# Design review: a minibinder against Fusibacter ATP phosphoribosyltransferase

The target was ATP phosphoribosyltransferase from Fusibacter.

Target sequence: MESITFALSKGRIAEAFLKAFDAEEAMTSRKLIVQVGNIKMIMVKPVDVPTYVANGVADIGVVGRDVILESGESFYELLEFPFSKCTLSIAGFDQNINLEAPMTIATKYPNICKQYFPLCKTIYLNGSVELAPILNLSDVIFDIVETGTTLRENGLSIIKDILTINPVLIANKSSYKFNQAQIDAVITQLNR

Starting binder: NEKEESEEEAEEKAETLKKLFQLAQERISEAGKKDPKAYKKAKAKLKKKLKNVFKIVGKQGGFSEEDKKKIKKEFEKAFKLLS

Computed backbone of the complex, before any changes:
């Protein structure tokens, strides 16, 4: 009996999937692996989803487009979720900075950053990236902005919006080829 | 787990501060090689910015008393090196 392995993190999508299968009890569980019918859900951190799917440990996964793009891995993208929209943006103190000139950018996303700003130097920070320009260690930050509250509290403002980020269902290419019917059934359930 | 998420956030911030302090020290040392008078001025400017960052971090909630001590120790180390 073949089981589909689904890598995701706890959150709205995991909750919706568990509710659709009358398995809501798993939402309060500390288990990292949950069997739901023919689907084995593994609860992982968002940053690890691309690794699990790319290596075939999971057949499908859900994670933000920022994580997918930063990973550099290639997937089939089967579904885009229209909620939790946010933006990867350049922010800083100087609205008139020349974004085409060399600059130092503090970011959690050096790979995406280099694609859009090939002349930049990046300072990789796992979070709290706004501290870099406050300490005068970077010219700007490149980070996800939802409400902008943290930026405004620290005197920063958005200089330019670069791309929109949303959750995406991705599939291992070999898995989709061999298990398309089972994976398509999961997509149908997620769309209800 | 709000507790686990709070502990991860505090560790992330401490790691970020430690890295930024190291980068700041490297930049000041490099400036001093080119112009010894610039070294003294850069140290004074960094001390002022560190005091401001300490206030900002201290206003941010969600840290246990143990986590606050870890962050405070990193600031104290940085201030001592800049003395």
């Amino acid at each position: 009996m073949e089981s589909i392995t689904f890598a995701l993190s706890k959150g709205r999508i995991a909750e919706a999937f568990l509710k659709a299968f009358d398995a809501e009890e798993a939402m309060t569980s500390r288990k990292l692996i949950v069997q739901v019918g023919n689907i084995k859900m593994i609860m992982v951190k968002p940053v690890d989803v691309p690794t699990y799917v790319a290596n075939g440990v999971a057949d499908i996964g859900v994670v933000g487009r920022d994580v997918i793009l930063e990973s550099g891995e290639s997937f089939y993208e089967l579904l885009e979720f229209p909620f939790s929209k946010c933006t990867l943006s350049i922010a800083g103190f100087d609205q008139n900075i020349n974004l085409e000139a060399p600059m130092t950018i503090a970011t959690k996303y050096p790979n995406i950053c280099k694609q859009y700003f090939p002349l930049c130097k990046t300072i990789y920070l796992n979070g709290s990236v706004e501290l870099a320009p406050i300490l005068n260690l970077s010219d700007v930050i490149f980070d996800i902005v939802e409400t902008g509250t943290t930026l405004r509290e620290n005197g920063l403002s958005i200089i330019k919006d670069i791309l929109t980020i949303n959750p995406v269902l991705i599939a291992n290419k070999s898995s989709y080829k061999f298990n398309q019917a089972q994976i398509d059934a999961v997509i149908t359930q997620l769309n209800r | 787990n709000e507790k686990e998420e709070s502990e991860e956030e505090a560790e992330e911030k401490a790691e970020t501060l430690k890295k930024l302090f190291q980068l700041a020290q490297e930049r000041i040392s490099e400036a001093g090689k080119k112009d010894p008078k610039a070294y003294k001025k850069a140290k004074a400017k960094l001390k002022k910015k560190l005091k401001n960052v300490f206030k900002i971090v201290g206003k941010q909630g969600g840290f246990s008393e143990e986590d606050k001590k870890k962050i405070k120790k990193e600031f104290e180390k940085a201030f001592k090196l800049l003395s």

All structures and outcomes here were predicted by computation, and none was measured in an assay.

## Thr16Tyr

The first variant put tyrosine in place of Thr16, which sat on the binder's first helix, lay against target Leu125 and Ser128, and hydrogen-bonded to the backbone of target Gly127. Predicted binding under Thr16Tyr was severely impaired. The variant could not be placed reliably on the target. A small polar side chain probably suits this close approach to the loop, where a large ring would lack room.

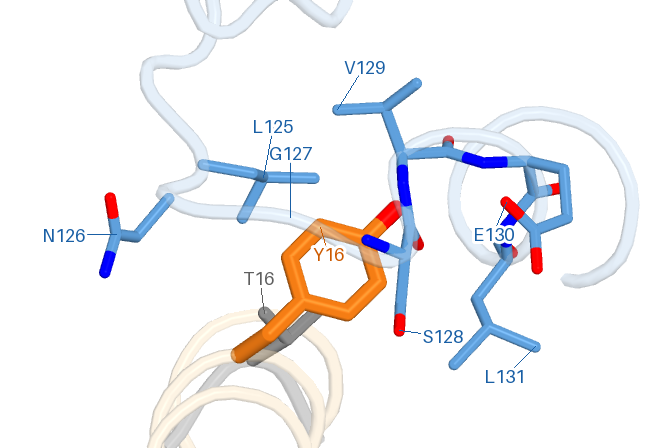
Thr16Tyr laid onto the baseline pose beside target residues Leu125 to Leu131, with the old side chain gray, the new one orange and the target's residues blue. Dashes in these pictures mark polar contacts in a single prediction; the discussion ignores those that don't recur across predictions.

## Leu17Ser

Serine replaced the binder's neighboring Leu17, which rested on target Leu131. With this swap in place, the binder was expected to bind less well than the starting design, still the baseline. No dependable pose emerged. Serine was likely too short and polar to cover the target leucine.

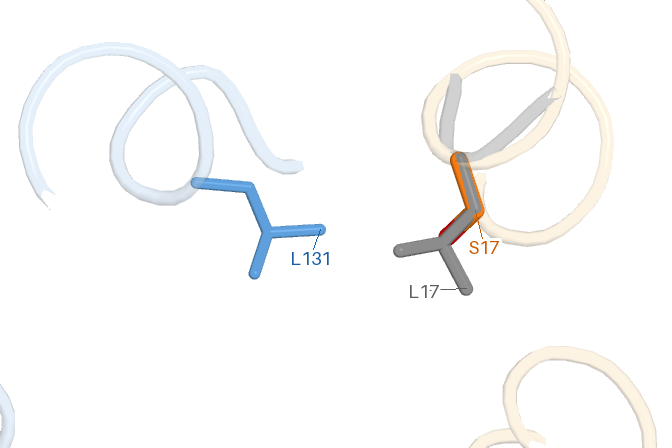
Leu17Ser beside target Leu131.

## Glu12Asp, Leu17Phe, Lys19Glu and Ala24Met

Four first-helix residues changed together. Glu12 had touched target Asn126 and Gly127, Leu17 target Leu131, and Ala24 target Leu137. Lys19 had lain along target Leu125 and hydrogen-bonded to the backbone of target Tyr124. Our model estimated that these swaps greatly diminished binding. It found no convincing pose. Glutamate cannot donate lysine's hydrogen bond, and the larger residues may have crowded the interface, but no swap could be blamed individually.

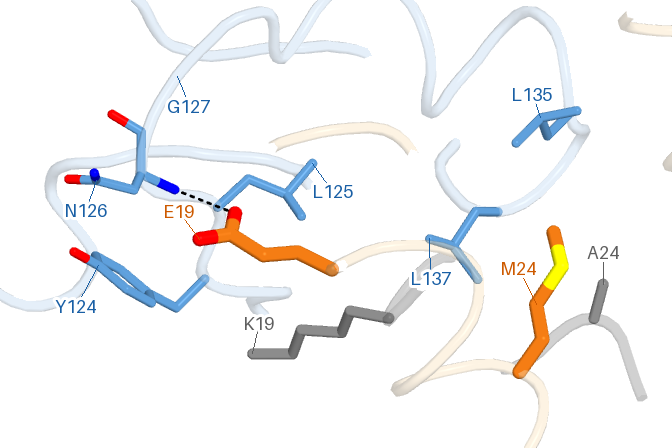
Lys19Glu and Ala24Met near target Tyr124, Leu125, Leu135 and Leu137.

## Arg27Ala

Farther along the first helix, alanine replaced Arg27, which leaned on target Leu137 and hydrogen-bonded to its backbone. Modelled binding under Arg27Ala was impaired. Ala27 made no lasting contact with the target. This baseline may have needed more than a methyl group at the interface edge, although the result did not establish that the hydrogen bond itself mattered.

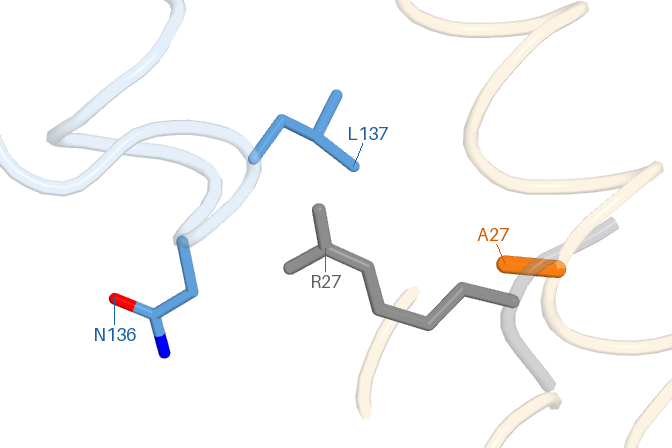
Arg27Ala beside target Asn136 and Leu137.

## Lys19Ala

This variant changed only binder Lys19, the partner of target Leu125 and the Tyr124 backbone. With alanine there, the binder was predicted to bind worse. Ala19 just grazed target Leu125, and the hydrogen bond was gone. Lysine probably served twice, covering the leucine with its hydrocarbon stem and reaching the backbone with its amine.

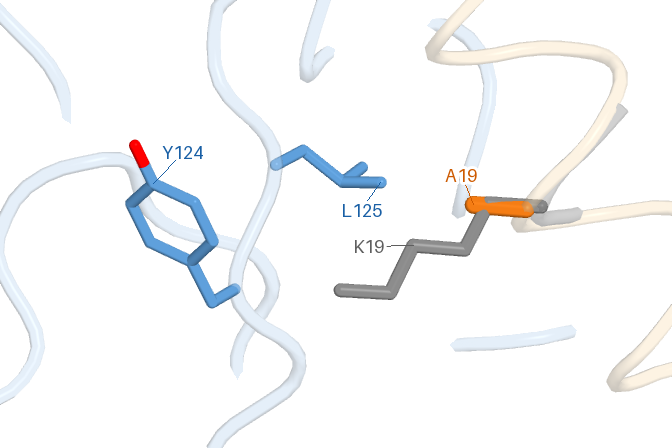
Lys19Ala with target Tyr124 and Leu125.

## Glu8Asp, Phe21Arg, Leu50His and Val53Thr

These swaps spanned two binder helices. On the first, Glu8 formed a salt bridge with target Lys45, and Phe21 brushed target Leu135. On the second, Leu50 brushed that same leucine and Val53 sat against it. Our model estimated that the combination sharply diminished binding. No reliable pose remained. Surrounding target Leu135 with polar groups was a plausible cause, though the swaps were not separated. The starting design stayed the baseline.

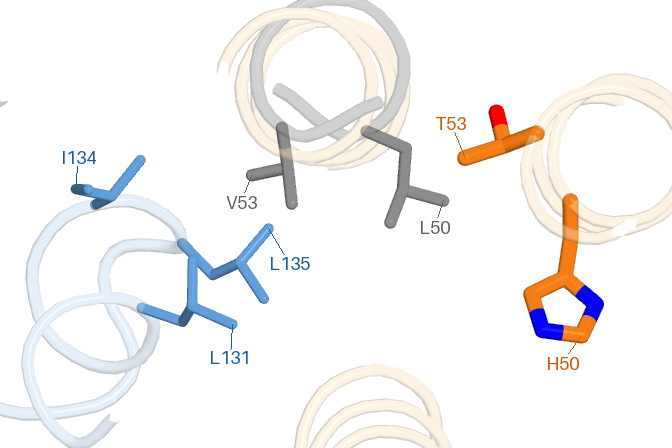
Val53Thr and Leu50His laid onto the baseline pose near target Leu131, Ile134 and Leu135.

## Lys13Leu

Leucine replaced first-helix Lys13, which hydrogen-bonded to target Ser128. Predicted binding under Lys13Leu was greatly improved, and this variant became the baseline.

Leu13 only skimmed target Ser128 and Leu131. Elsewhere, binder Phe21 settled against target Leu135, while binder Glu12 and Leu17 lost their packing with target Gly127 and Leu131, respectively. These contacts did not explain so large a gain. Removing a charge from beside a hydrophobic patch may have been worth more than the hydrogen bond.

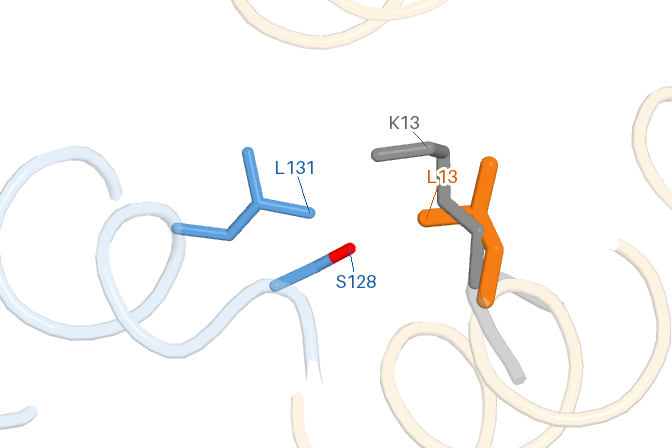
Lys13Leu beside target Ser128 and Leu131.

## Glu8Trp, Glu12Thr, Lys49Phe and Val57Tyr

Three aromatics and a threonine entered together. In the baseline, binder Glu8 paired with target Lys45 and Glu12 met target Asn126. On the second helix, Lys49 lay against target Leu135 and Val57 grazed target Leu131. With these swaps in place, the binder was expected to bind far worse.

Trp8 met target Asn126 instead of forming the salt bridge, Thr12 touched target Asn126 and Gly127, and Phe49 stayed on target Leu135. Tyr57 found no steady partner, while binder Val53 and Ile56 lost their packing against target Leu135 and Ile134. The added bulk may have lifted the second helix.

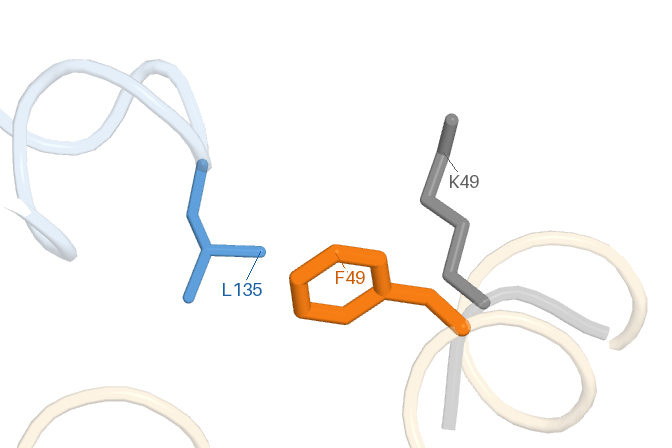
Lys49Phe beside target Leu135, with the old binder laid onto the new pose.

## Leu46Phe

Phenylalanine replaced second-helix Leu46, which only just reached target Leu135. Our model estimated that Leu46Phe boosted binding, and it joined Lys13Leu in the baseline. Phe46 made fuller contact with target Leu135, suggesting that its ring was about the size of a gap the leucine had left.

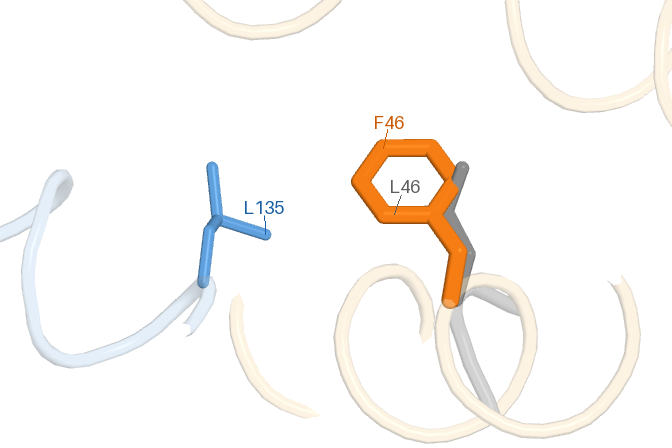
Leu46Phe beside target Leu135.

## Lys49Asn

One turn along, asparagine replaced binder Lys49, which rested against target Leu135. Computed binding under Lys49Asn was roughly preserved, and the swap was not kept. Asn49 still touched that leucine, and binder Val53 gained contact with target Leu131. Neither lysine's charge nor its full length appeared necessary here.

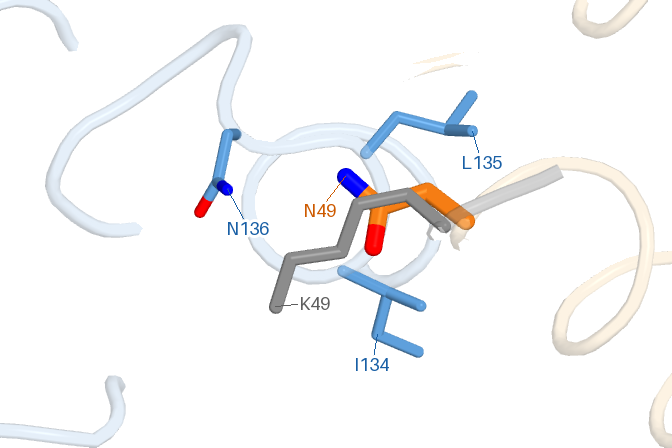
Lys49Asn near target Ile134, Leu135 and Asn136.

## Glu11Asp, Glu12Val, Leu23Ile and Val53Ala

Of the binder residues changed here, Glu11 had no lasting target contact, Glu12 touched target Asn126, Leu23 met target Ile123, and second-helix Val53 met target Leu135. With all four swaps in place, the binder was predicted to bind better, and the set entered the baseline.

Asp11 still had no steady partner, Val12 covered target Asn126 and Gly127, and Ile23 and Ala53 kept their predecessors' contacts. Binder Val57 also closed onto target Leu131. Valine may have fitted the loop better, or alanine may have let the second helix approach, but credit belonged to the group.

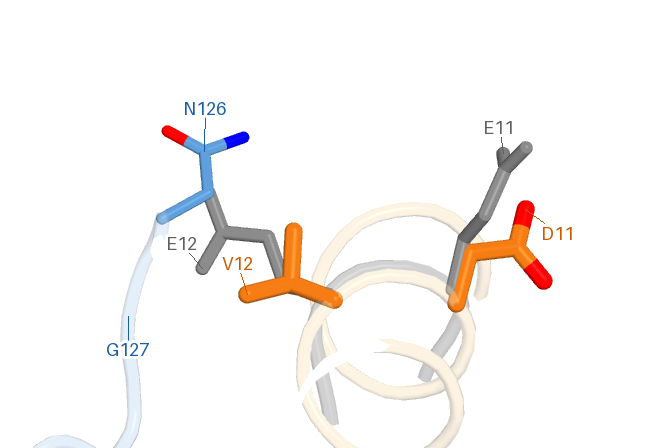
Glu12Val and Glu11Asp with target Asn126 and Gly127.

## Arg27Lys

This swap kept the positive charge of binder Arg27, which still contacted target Leu137 and bonded to its backbone. Our model estimated that Arg27Lys left binding about unchanged, so arginine stayed. Lys27 lost the hydrogen bond and only brushed the leucine, which suggested that the bond contributed little in this baseline.

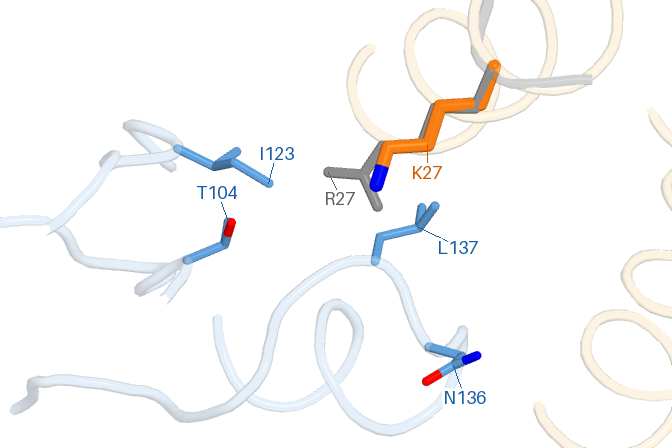
Arg27Lys with target Thr104, Ile123, Asn136 and Leu137.

## Phe46Trp

Tryptophan replaced binder Phe46, whose ring lay on target Leu135. Predicted binding under Phe46Trp was impaired, and phenylalanine was retained. Trp46 reached both target Leu135 and Leu137, so the contacts alone did not account for the decline. The larger ring may have overfilled a space that suited phenylalanine.

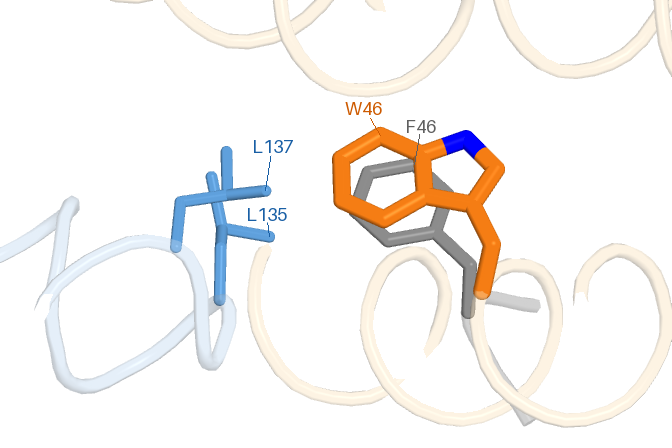
Phe46Trp beside target Leu135 and Leu137.

## Lys19Ile, Ala24Trp, Arg27Tyr and Gln60Lys

Before these swaps, binder Lys19 engaged target Tyr124 and Leu125, binder Ala24 and Arg27 both met target Leu137, and Gln60, in a binder loop, had no steady partner. With the four in place, the binder was expected to bind much worse than the baseline.

The pose shifted. Ile19 touched target Leu125 but made no backbone bond, and Trp24, Tyr27 and Lys60 held no lasting contacts. Binder Leu17 and Val57 came off target Leu131, and binder Leu20 came off target Leu125. Tryptophan in an alanine's space may have displaced the helix, though it was never tested alone.

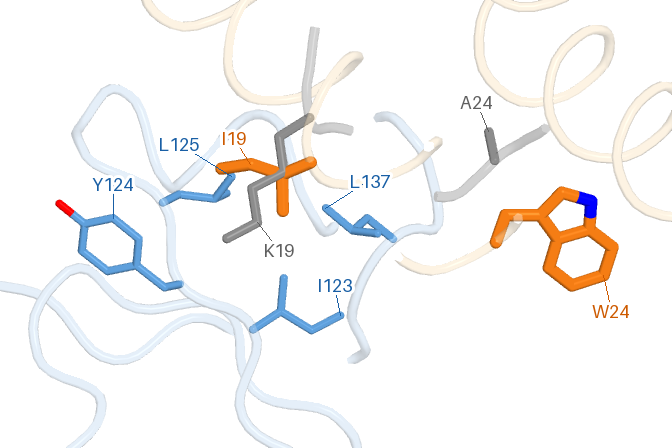
Lys19Ile and Ala24Trp with target Ile123, Tyr124, Leu125 and Leu137.

## Leu20Lys, Arg27Met, Lys45Thr and Asn52Met

This variant altered first-helix Leu20, nestled among target Leu125, Leu131, Ala132, Leu135 and Leu137, along with Arg27 at target Leu137. On the second helix, the binder's own Lys45 had grazed target Asn136, and Asn52 had grazed target Ile134. Our model estimated that the swaps severely diminished binding, and they were dropped. No trustworthy pose was found. Burying a charge at position 20 was the likeliest cause, although the other swaps could have contributed.

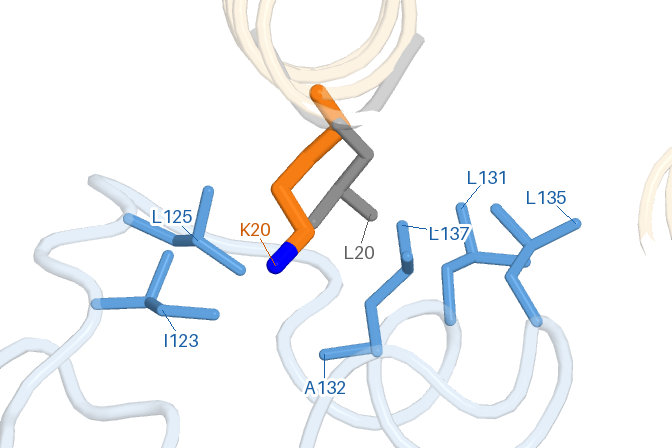
Leu20Lys laid onto the baseline pose among target Ile123, Leu125, Leu131, Ala132, Leu135 and Leu137.

## Arg27Val

Valine replaced binder Arg27, with its packing and backbone hydrogen bond at target Leu137. Modelled binding under Arg27Val was essentially preserved, and the baseline stood. Val27 had no steady target contact. Alanine had lost the same contacts and fared worse, so contacts did not explain the difference. The improved baseline may simply have depended less on this edge.

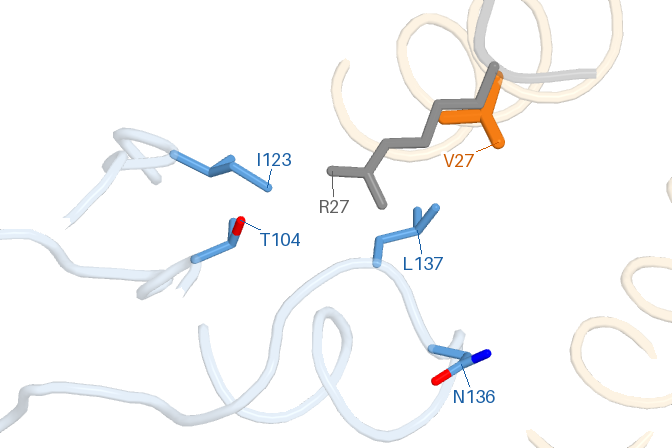
Arg27Val with target Thr104, Ile123, Asn136 and Leu137.

## The final design and what the predictions favored

The best design carried Glu11Asp, Glu12Val, Lys13Leu, Leu23Ile, Leu46Phe and Val53Ala. It was predicted to bind far better than the starting design, with a confidently modelled interface.

Final binder: NEKEESEEEADVLAETLKKLFQIAQERISEAGKKDPKAYKKAKAKFKKKLKNAFKIVGKQGGFSEEDKKKIKKEFEKAFKLLS

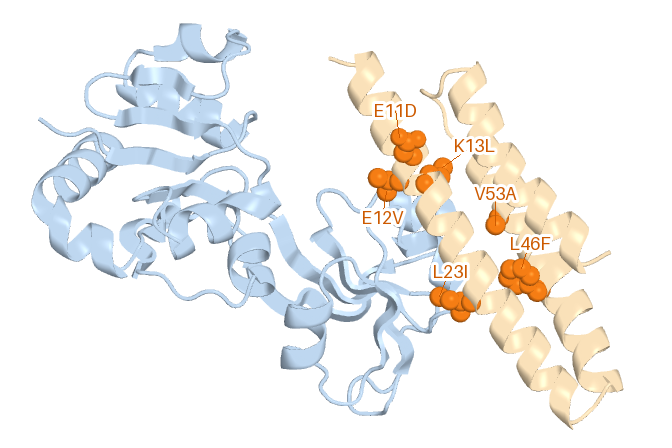
The final complex, with the target pale blue, the binder pale orange and the side chains that differ from the start as orange spheres.

The predictions favored close hydrophobic cover of the target's leucine-rich patch. Binder Leu20 occupied its center, with Leu17 and Val57 on target Leu131, and Phe21, Phe46 and Ala53 around target Leu135. At the margins, binder Ile23, Ala24 and Ile56 met target Ile123, Leu137 and Ile134, respectively. Single swaps supported leucine over lysine at position 13, leucine over serine at 17, and phenylalanine over both leucine and tryptophan at 46.

Along the target loop, the predictions favored keeping the binder's compact Thr16 and long Lys19, both hydrogen-bonded to backbone. Position 49 tolerated asparagine, and position 27 tolerated lysine or valine in the final baseline, although alanine there had hurt the starting design. The predictions argued against a large ring at 16. Less certainly, because those swaps came in groups, they also argued against charge at 20, bulk at 24 or 57, and polar residues together at 21, 50 and 53.